# Nanobody contacts along a strand of an Amphi-Trp domain protein

A phenylalanine on a β-strand, flanked by lysines, marks this site on an Amphi-Trp domain-containing protein from Chloroflexota. The binder is a nanobody, numbered sequentially rather than by an antibody scheme. All structures and effects on binding here are a prediction model's presumably reasonable estimates, and none is measured.

Target sequence: MSTKSELNLKGKSVKDQLLAVEEILKSITKTNSVEILTNEELLVKYIPPKAIEMKIKIKFKYKDDVWRITLERE

Starting nanobody: QVQLQQSGGGLVQAGGSLRLSCAASGRTFSDHTVGWFRQAPGKEREFVGGIIGSFRLTTYADSVRGRFTISRDDAKATVYLQMNSLKPEDTAVYYCATSPSDDGELNLGGFAIWGQGTQVTVSS

Computed backbone of the complex, before any changes:
């Protein structure tokens, strides 16, 4: 069973966005994926080393001043 | 088929600098994500840093942040890894790799094309 969820972090503080990302990375399983919306470039720099260590695939798209970050376990 | 040619490694004293090159033969890869990895003897290959597709955004592992810089020269179809303030623990074979995706995807499982590897040895 596969699920996909979207989490909009725009408007939250940078600290709260980073905490949310840490929780999301721990929650990714082989059967779910999460799509994050953010306007904070720091998340785009923060996520890749951690996700790669955890065997989580990452896709980035940027449109209309919003980053769309897709995370799913390989 | 695209091939990546690496150059620029060697032996250097601690505190020194080296620049590694990763060139694509016969084509541009300006829209591709390029990652740098390294593998020391007896250790698993680890991510060093990358440049994300057309966004030219760079990311680095904590162990190299502030010392290593990735840049791209589209005219030469080449990505560089500038390594400064080198330490003995940076000794490894360094690999560049590229994703075939055109949408700025950074993915360890999506790196299908790898360079041949370049030895970097940092002596104390």
């Amino acid at each position: 069973m596969s699920t996909k969820s979207e989490l909009n972090l725009k408007g939250k503080s940078v600290k709260d966005q980073l905490l949310a990302v840490e929780e999301i990375l721990k929650s990714i399983t082989k059967t779910n994926s999460v799509e994050i919306l953010t306007n904070e470039e720091l998340l785009v720099k923060y996520i890749p080393p951690k996700a790669i260590e955890m065997k989580i695939k990452i896709k980035f798209k940027y449109k209309d001043d919003v980053w769309r970050i897709t995370l799913e376990r390989e | 088929q695209v091939q990546l040619q690496q150059s620029g490694g060697g032996l250097v004293q601690a505190g020194g600098s080296l620049r590694l090159s990763c060139a694509a033969s016969g084509r541009t890869f300006s829209d591709h994500t390029v990652g740098w990895f390294r593998q020391a003897p007896g250790k698993e290959r680890e991510f060093v840093g990358g440049i994300i597709g057309s966004f030219r955004l760079t990311t680095y592992a904590d162990s190299v942040r502030g010392r290593f810089t990735i840049s791209r020269d589209d005219a030469k179809a080449t990505v560089y890894l500038q390594m400064n303030s080198l330490k003995p623990e940076d000794t490894a074979v360094y690999y560049c790799a590229t994703s075939p995706s055109d949408d700025g995807e950074l993915n360890l499982g999506g790196f299908a094309i790898w360079g041949q590897g370049t030895q970097v040895t940092v002596s104390s």

At the start, binder I52 in CDR2 and L106 in CDR3 rest on that phenylalanine, F60, while binder E105 lies against target K59. Binder F55 covers target Y62 and W67, binder L57 and T59 meet a helical stretch around target K45, and framework F47 touches target P49 and I52. Each variant is made from, and compared with, the best design so far, called the template.

## Around target F60 and K45

The variant with I to P at position 52 and E to L at position 105 is predicted to bind far more weakly than the template. The original side chains touch target F60 and K59 respectively, but the variant has no reliable placement. Proline may distort CDR2, or losing an acid beside a lysine may hurt.

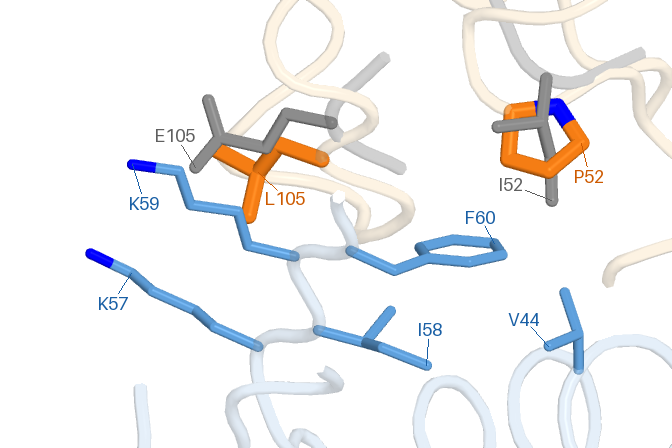
Binder I to P at 52 and E to L at 105 near target V44 and K57 to F60, with old side chains gray, new ones orange and target residues blue. Only one of the repeated predictions is pictured each time, with dashes for its possible hydrogen bonds; only those that persist from model to model count as bonds in the text.

If L to Y at position 106 is introduced, binding is expected to improve. The leucine packs against target F60, whereas the tyrosine forms a main-chain hydrogen bond with it, and binder N107 gains contact with target K59. The ring probably helps indirectly, by seating CDR3 along the strand. This variant becomes the template.

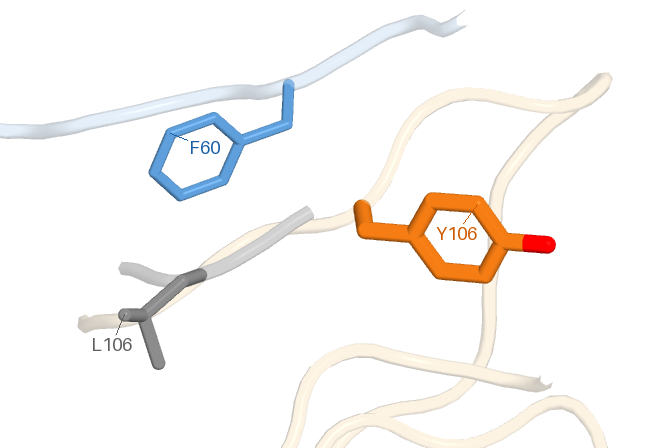
L to Y at 106 beside target F60, with the old binder laid onto the new pose.

What T to K at position 59 and Y to M at position 106 do, basically, is sharply reduce predicted binding. Binder T59 hydrogen-bonds to the backbone of target K45 and touches K45 and P48, while Y106 pairs with F60. The variant cannot be placed with confidence. A lysine facing a lysine could be repelled, but either mutation may be responsible.

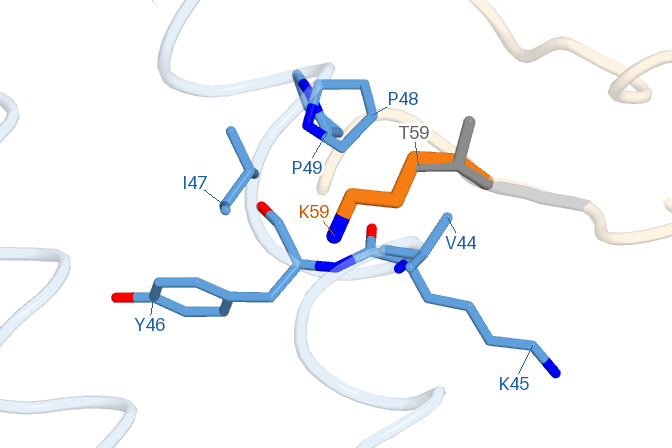
T to K at 59 by target V44 to P49, with the variant laid onto the earlier pose.

## Between target P48 and I58

The model says L to Q at position 108 greatly weakens the interface. This CDR3 leucine lies against target P48 and F60 and pairs its backbone with I58. Glutamine only grazes target K57, and the pose shifts, losing the Y106 bond and the N107 contact despite a new bond from binder T58 to target K45. A polar amide seems ill suited to this nonpolar patch.

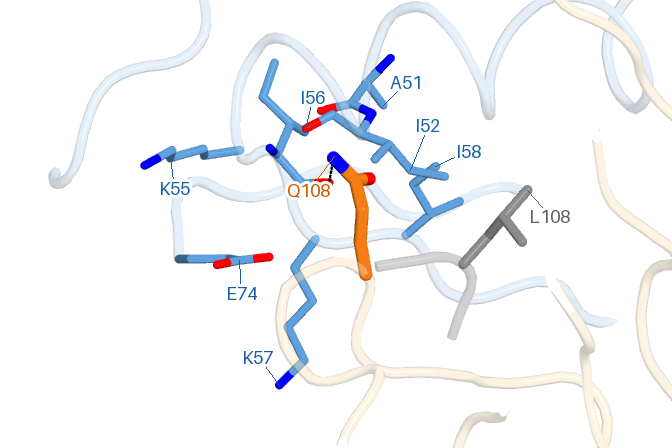
L to Q at 108 near target I52, K57 and I58, with the old binder laid onto the new pose.

Relative to the template, F to M at position 55 with L to A at position 108 reduces predicted binding. Methionine keeps target W67 but gives up Y62. Alanine retains the I58 bond and touches I58 and F60, but no longer reaches P48. Binder E105 and N107 also leave target K59. Both mutations plausibly thin out the nonpolar packing.

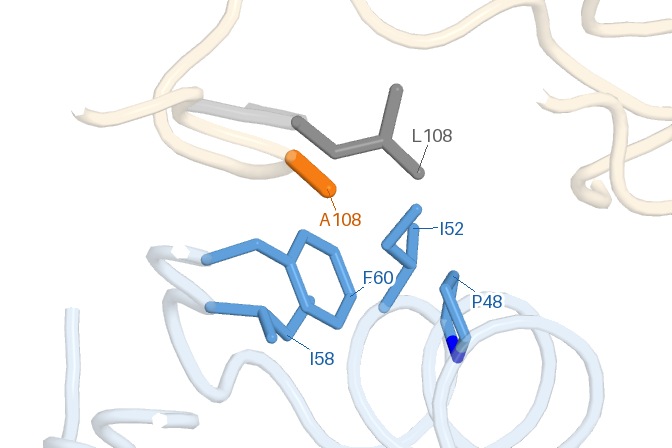
L to A at 108 among target P48, I52, I58 and F60.

If L to P at position 108 is introduced, binding is expected to weaken severely. The leucine's packing and its bond to target I58 vanish, although binder Y106 now leans on F60. Proline has no backbone NH and restricts the chain, which likely prevents pairing with the strand.

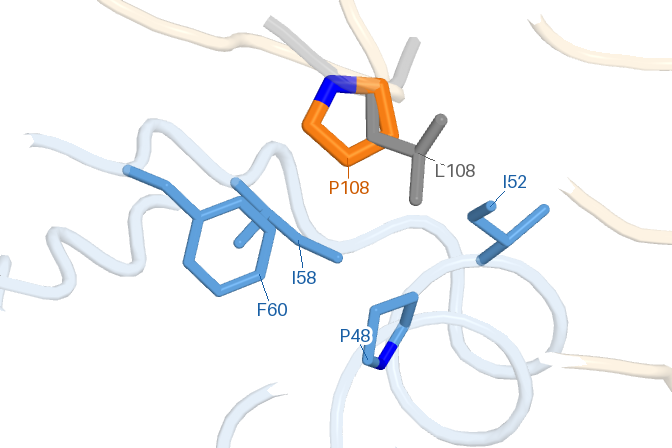
L to P at 108 with target P48, I52, I58 and F60.

What L to Y at position 108 does, basically, is leave predicted binding as it is. Tyrosine preserves the I58 bond and the packing on target P48 and F60, and also reaches target I52. The patch apparently accepts a ring without rewarding it, and the template keeps leucine.

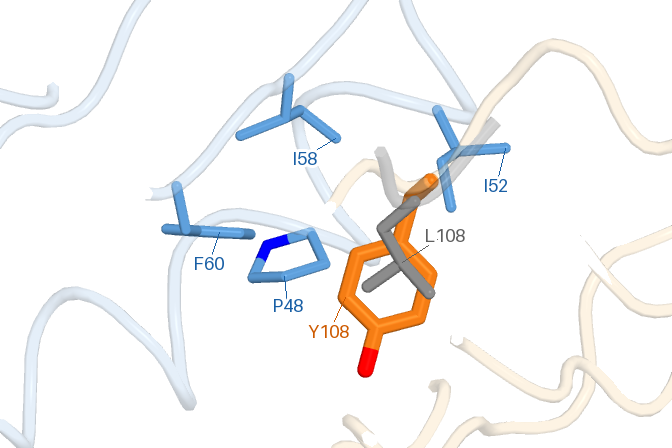
L to Y at 108 among target P48, I52, I58 and F60.

## The helix face and target K59

The model says L to I at position 57 with N to S at position 107 strengthens the interface. Isoleucine keeps target E41, K45 and W67 but drops V44 in this structure. Serine merely brushes target I58 and K59, where asparagine packs on K59. These contacts do not explain the gain. Both mutations enter the template.

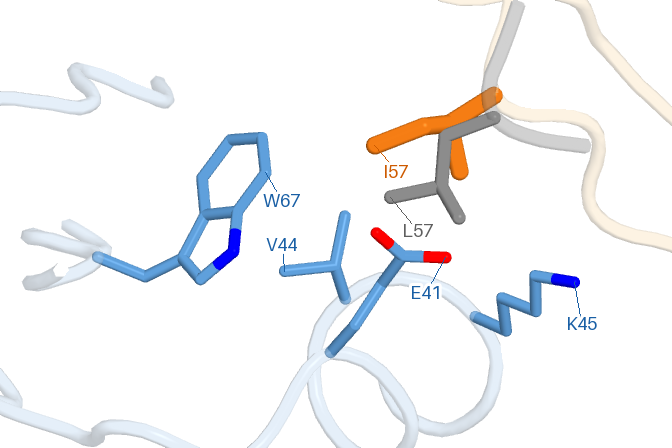
L to I at 57 against target E41, V44, K45 and W67.

The variant with E to S at position 105 and S to Y at position 107 does essentially nothing to predicted binding. Serine touches target K59 as glutamate does, and tyrosine turns a glancing contact into packing on that lysine. The lost charge and added packing may cancel, or neither may matter much. The template is unchanged.

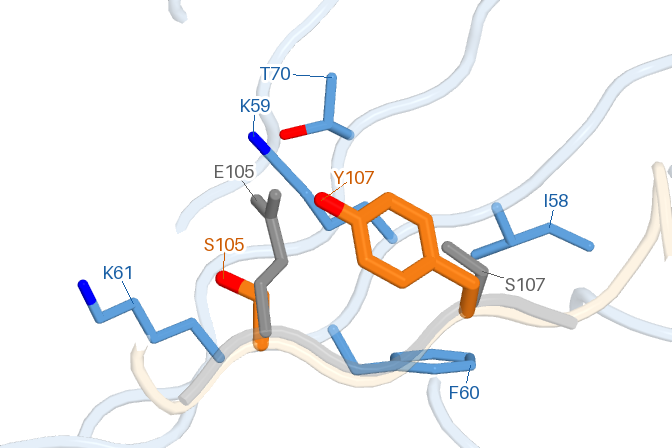
E to S at 105 and S to Y at 107 near target I58 to K61 and T70.

## CDR3 along the strand

If S to G at position 107 and L to T at position 108 are introduced, binding is expected to weaken. Glycine, like serine, hardly meets the target. Threonine keeps the main-chain bond to target I58 and adds another hydrogen bond there, but loses P48 and F60. Binder D103 also loses a backbone bond to target K61. Lost packing or a looser loop could outweigh the new bond.

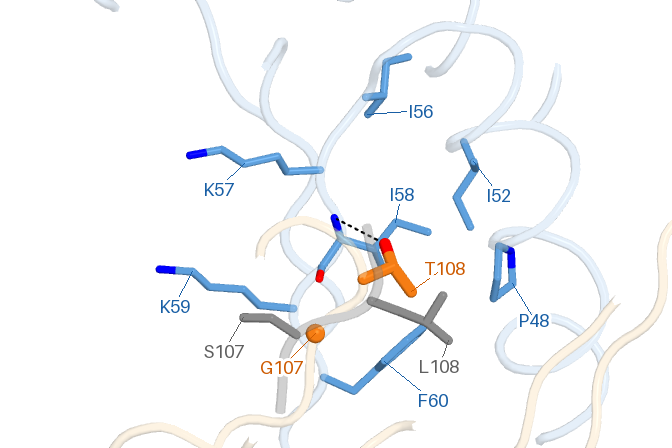
S to G at 107 and L to T at 108 near target P48, I52 and I56 to F60.

What L to Q at position 108 does on this newer template is, again, sharply reduce predicted binding. Glutamine touches target I52 and I58 but gives up P48, F60 and the I58 bond. The D103 and Y106 bonds and the E105 contact go too, suggesting that the leucine anchors much of the loop.

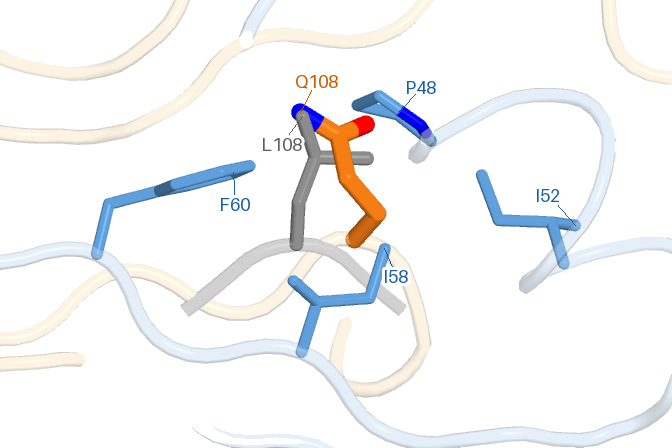
L to Q at 108 with target P48, I52, I58 and F60.

The model says Y to R at position 106 with S to A at position 107 greatly weakens the interface. Arginine keeps the main-chain bond to target F60 and alanine stays peripheral, while the D103 bond to K61 disappears. So modest a change in contacts hardly explains the drop, but positive charge near target K59 and K61 may be costly.

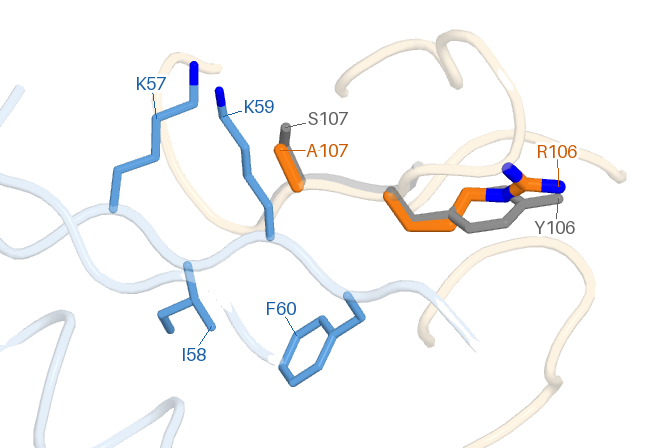
Y to R at 106 and S to A at 107 along target K57 to F60.

Compared with the template, T to N at position 59 with L to I at position 108 lowers predicted binding. Asparagine adds contact with target P49 but loses threonine's bond to the K45 backbone. Isoleucine keeps all of leucine's contacts and also packs on I58. The lost bond is a plausible cause, though isoleucine is never tested alone.

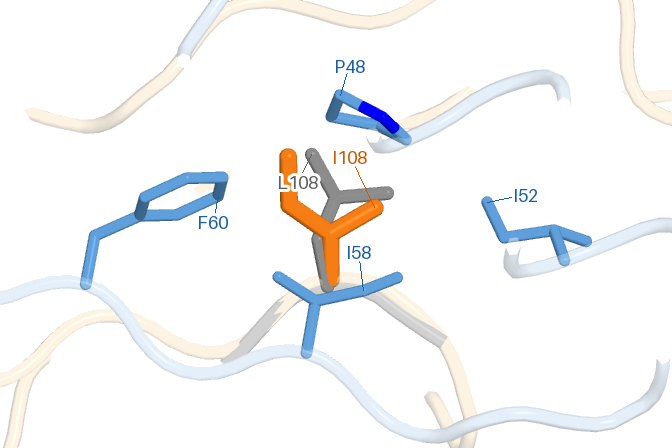
L to I at 108 among target P48, I52, I58 and F60.

If S to N at position 99 and G to S at position 109 are introduced, binding is expected to improve. Position 99 has no stable target contact either way. Where glycine skims target K57, serine hydrogen-bonds to the backbone of I58, and binder E105 gains a salt bridge with target K59. The hydroxyl may secure the loop, though N99 could help indirectly. Both mutations join the template.

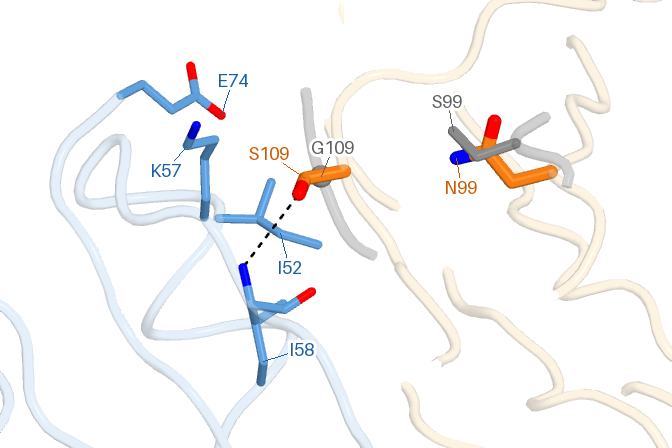
S to N at 99 and G to S at 109, shown with target I52, K57, I58 and E74.

What D to N at position 103 and S to Q at position 107 do, basically, is cut predicted binding steeply. Position 103 trades its bond with target K61 for a main-chain bond with F60, and glutamine reaches away to target K57 and E74. Binder L108 loses both F60 and its I58 bond, so the loop seems to slip out of register.

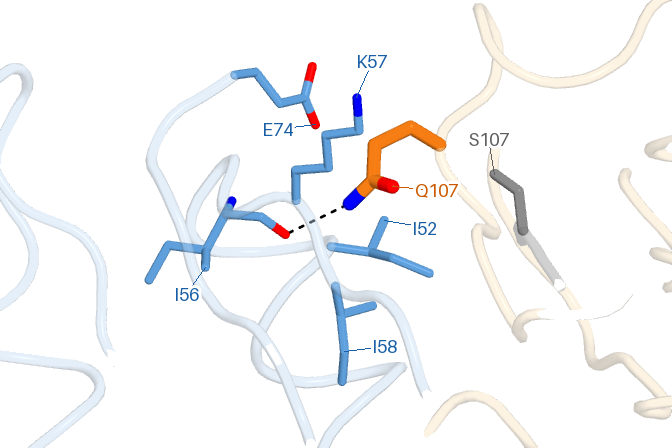
S to Q at 107 near target I52, I56 to I58 and E74, with the old binder laid onto the new pose.

## CDR2 and CDR3 at the site's edges

The model says F to R at position 55 with L to Q at position 108 weakens the interface. Arginine still lies on target Y62 and W67, but glutamine leaves the leucine's patch and only brushes target I52, K55 and E74. The D103 and Y106 bonds and the salt bridge are lost. This echoes the glutamine-only variants, leaving arginine's effect unclear.

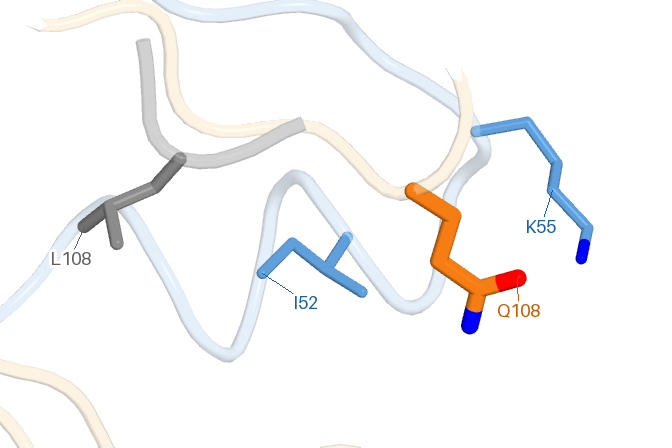
L to Q at 108 near target I52 and K55, with the old binder laid onto the new pose.

The variant with T to K at position 58 and S to N at position 109 has weaker predicted binding than the template. Position 58 only skims target K45 in both. Asparagine keeps the bond to the I58 backbone, adds one to target I56 and packs on K57, but binder L108 loses its own I58 bond. The larger amide may displace its neighbor, and the added positive charge may also hurt.

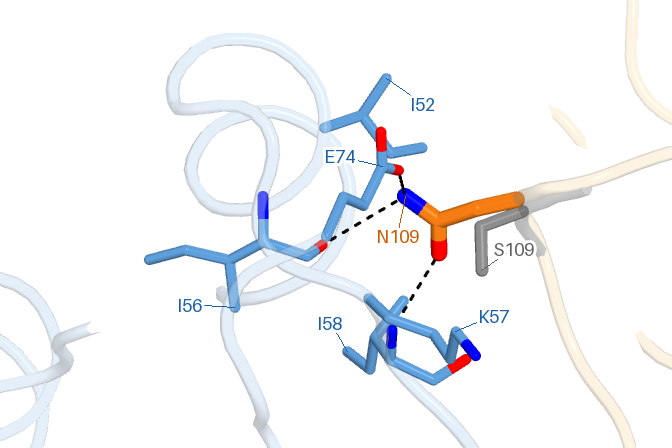
S to N at 109 near target I52, I56 to I58 and E74.

## The whole interface

The best design carries L to I at position 57, S to N at 99, L to Y at 106, N to S at 107 and G to S at 109. It is predicted to bind far better than the starting nanobody, with a confidently modelled interface.

Final nanobody: QVQLQQSGGGLVQAGGSLRLSCAASGRTFSDHTVGWFRQAPGKEREFVGGIIGSFRITTYADSVRGRFTISRDDAKATVYLQMNSLKPEDTAVYYCATNPSDDGEYSLSGFAIWGQGTQVTVSS

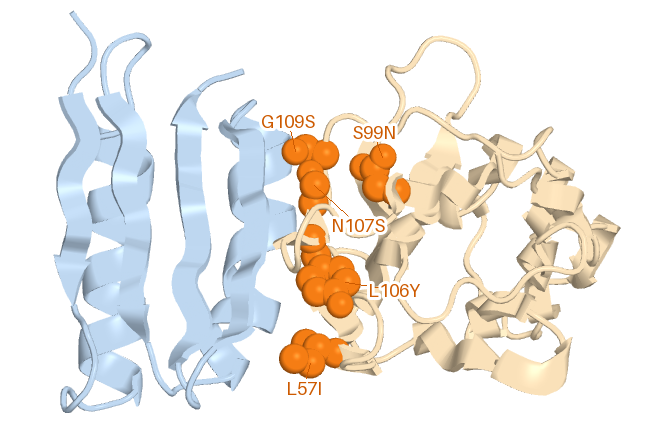
The final complex, with the target pale blue, the binder pale orange and side chains that differ from the start as orange spheres.

The predictions favor a CDR3 that pairs with the target strand: binder Y106 with F60, L108 and S109 with I58, and D103 with K61. Position 108 needs a sizeable hydrophobic side chain over target P48 and F60, with leucine and tyrosine about equal. Tyrosine is preferred to leucine at 106, and small serines suit 107 and 109. E105 supplies a salt bridge to target K59, although an earlier template tolerates its loss alongside tyrosine at 107.

In CDR2, the favored design keeps binder I52 on target F60, F55 on Y62 and W67, I57 against the helix face and W67, and T59 bonded to the K45 backbone. The clearest things to avoid are glutamine and proline at 108. Variants adding lysine or arginine near this lysine-rich surface also fare poorly in the predictions, though each carries a second mutation.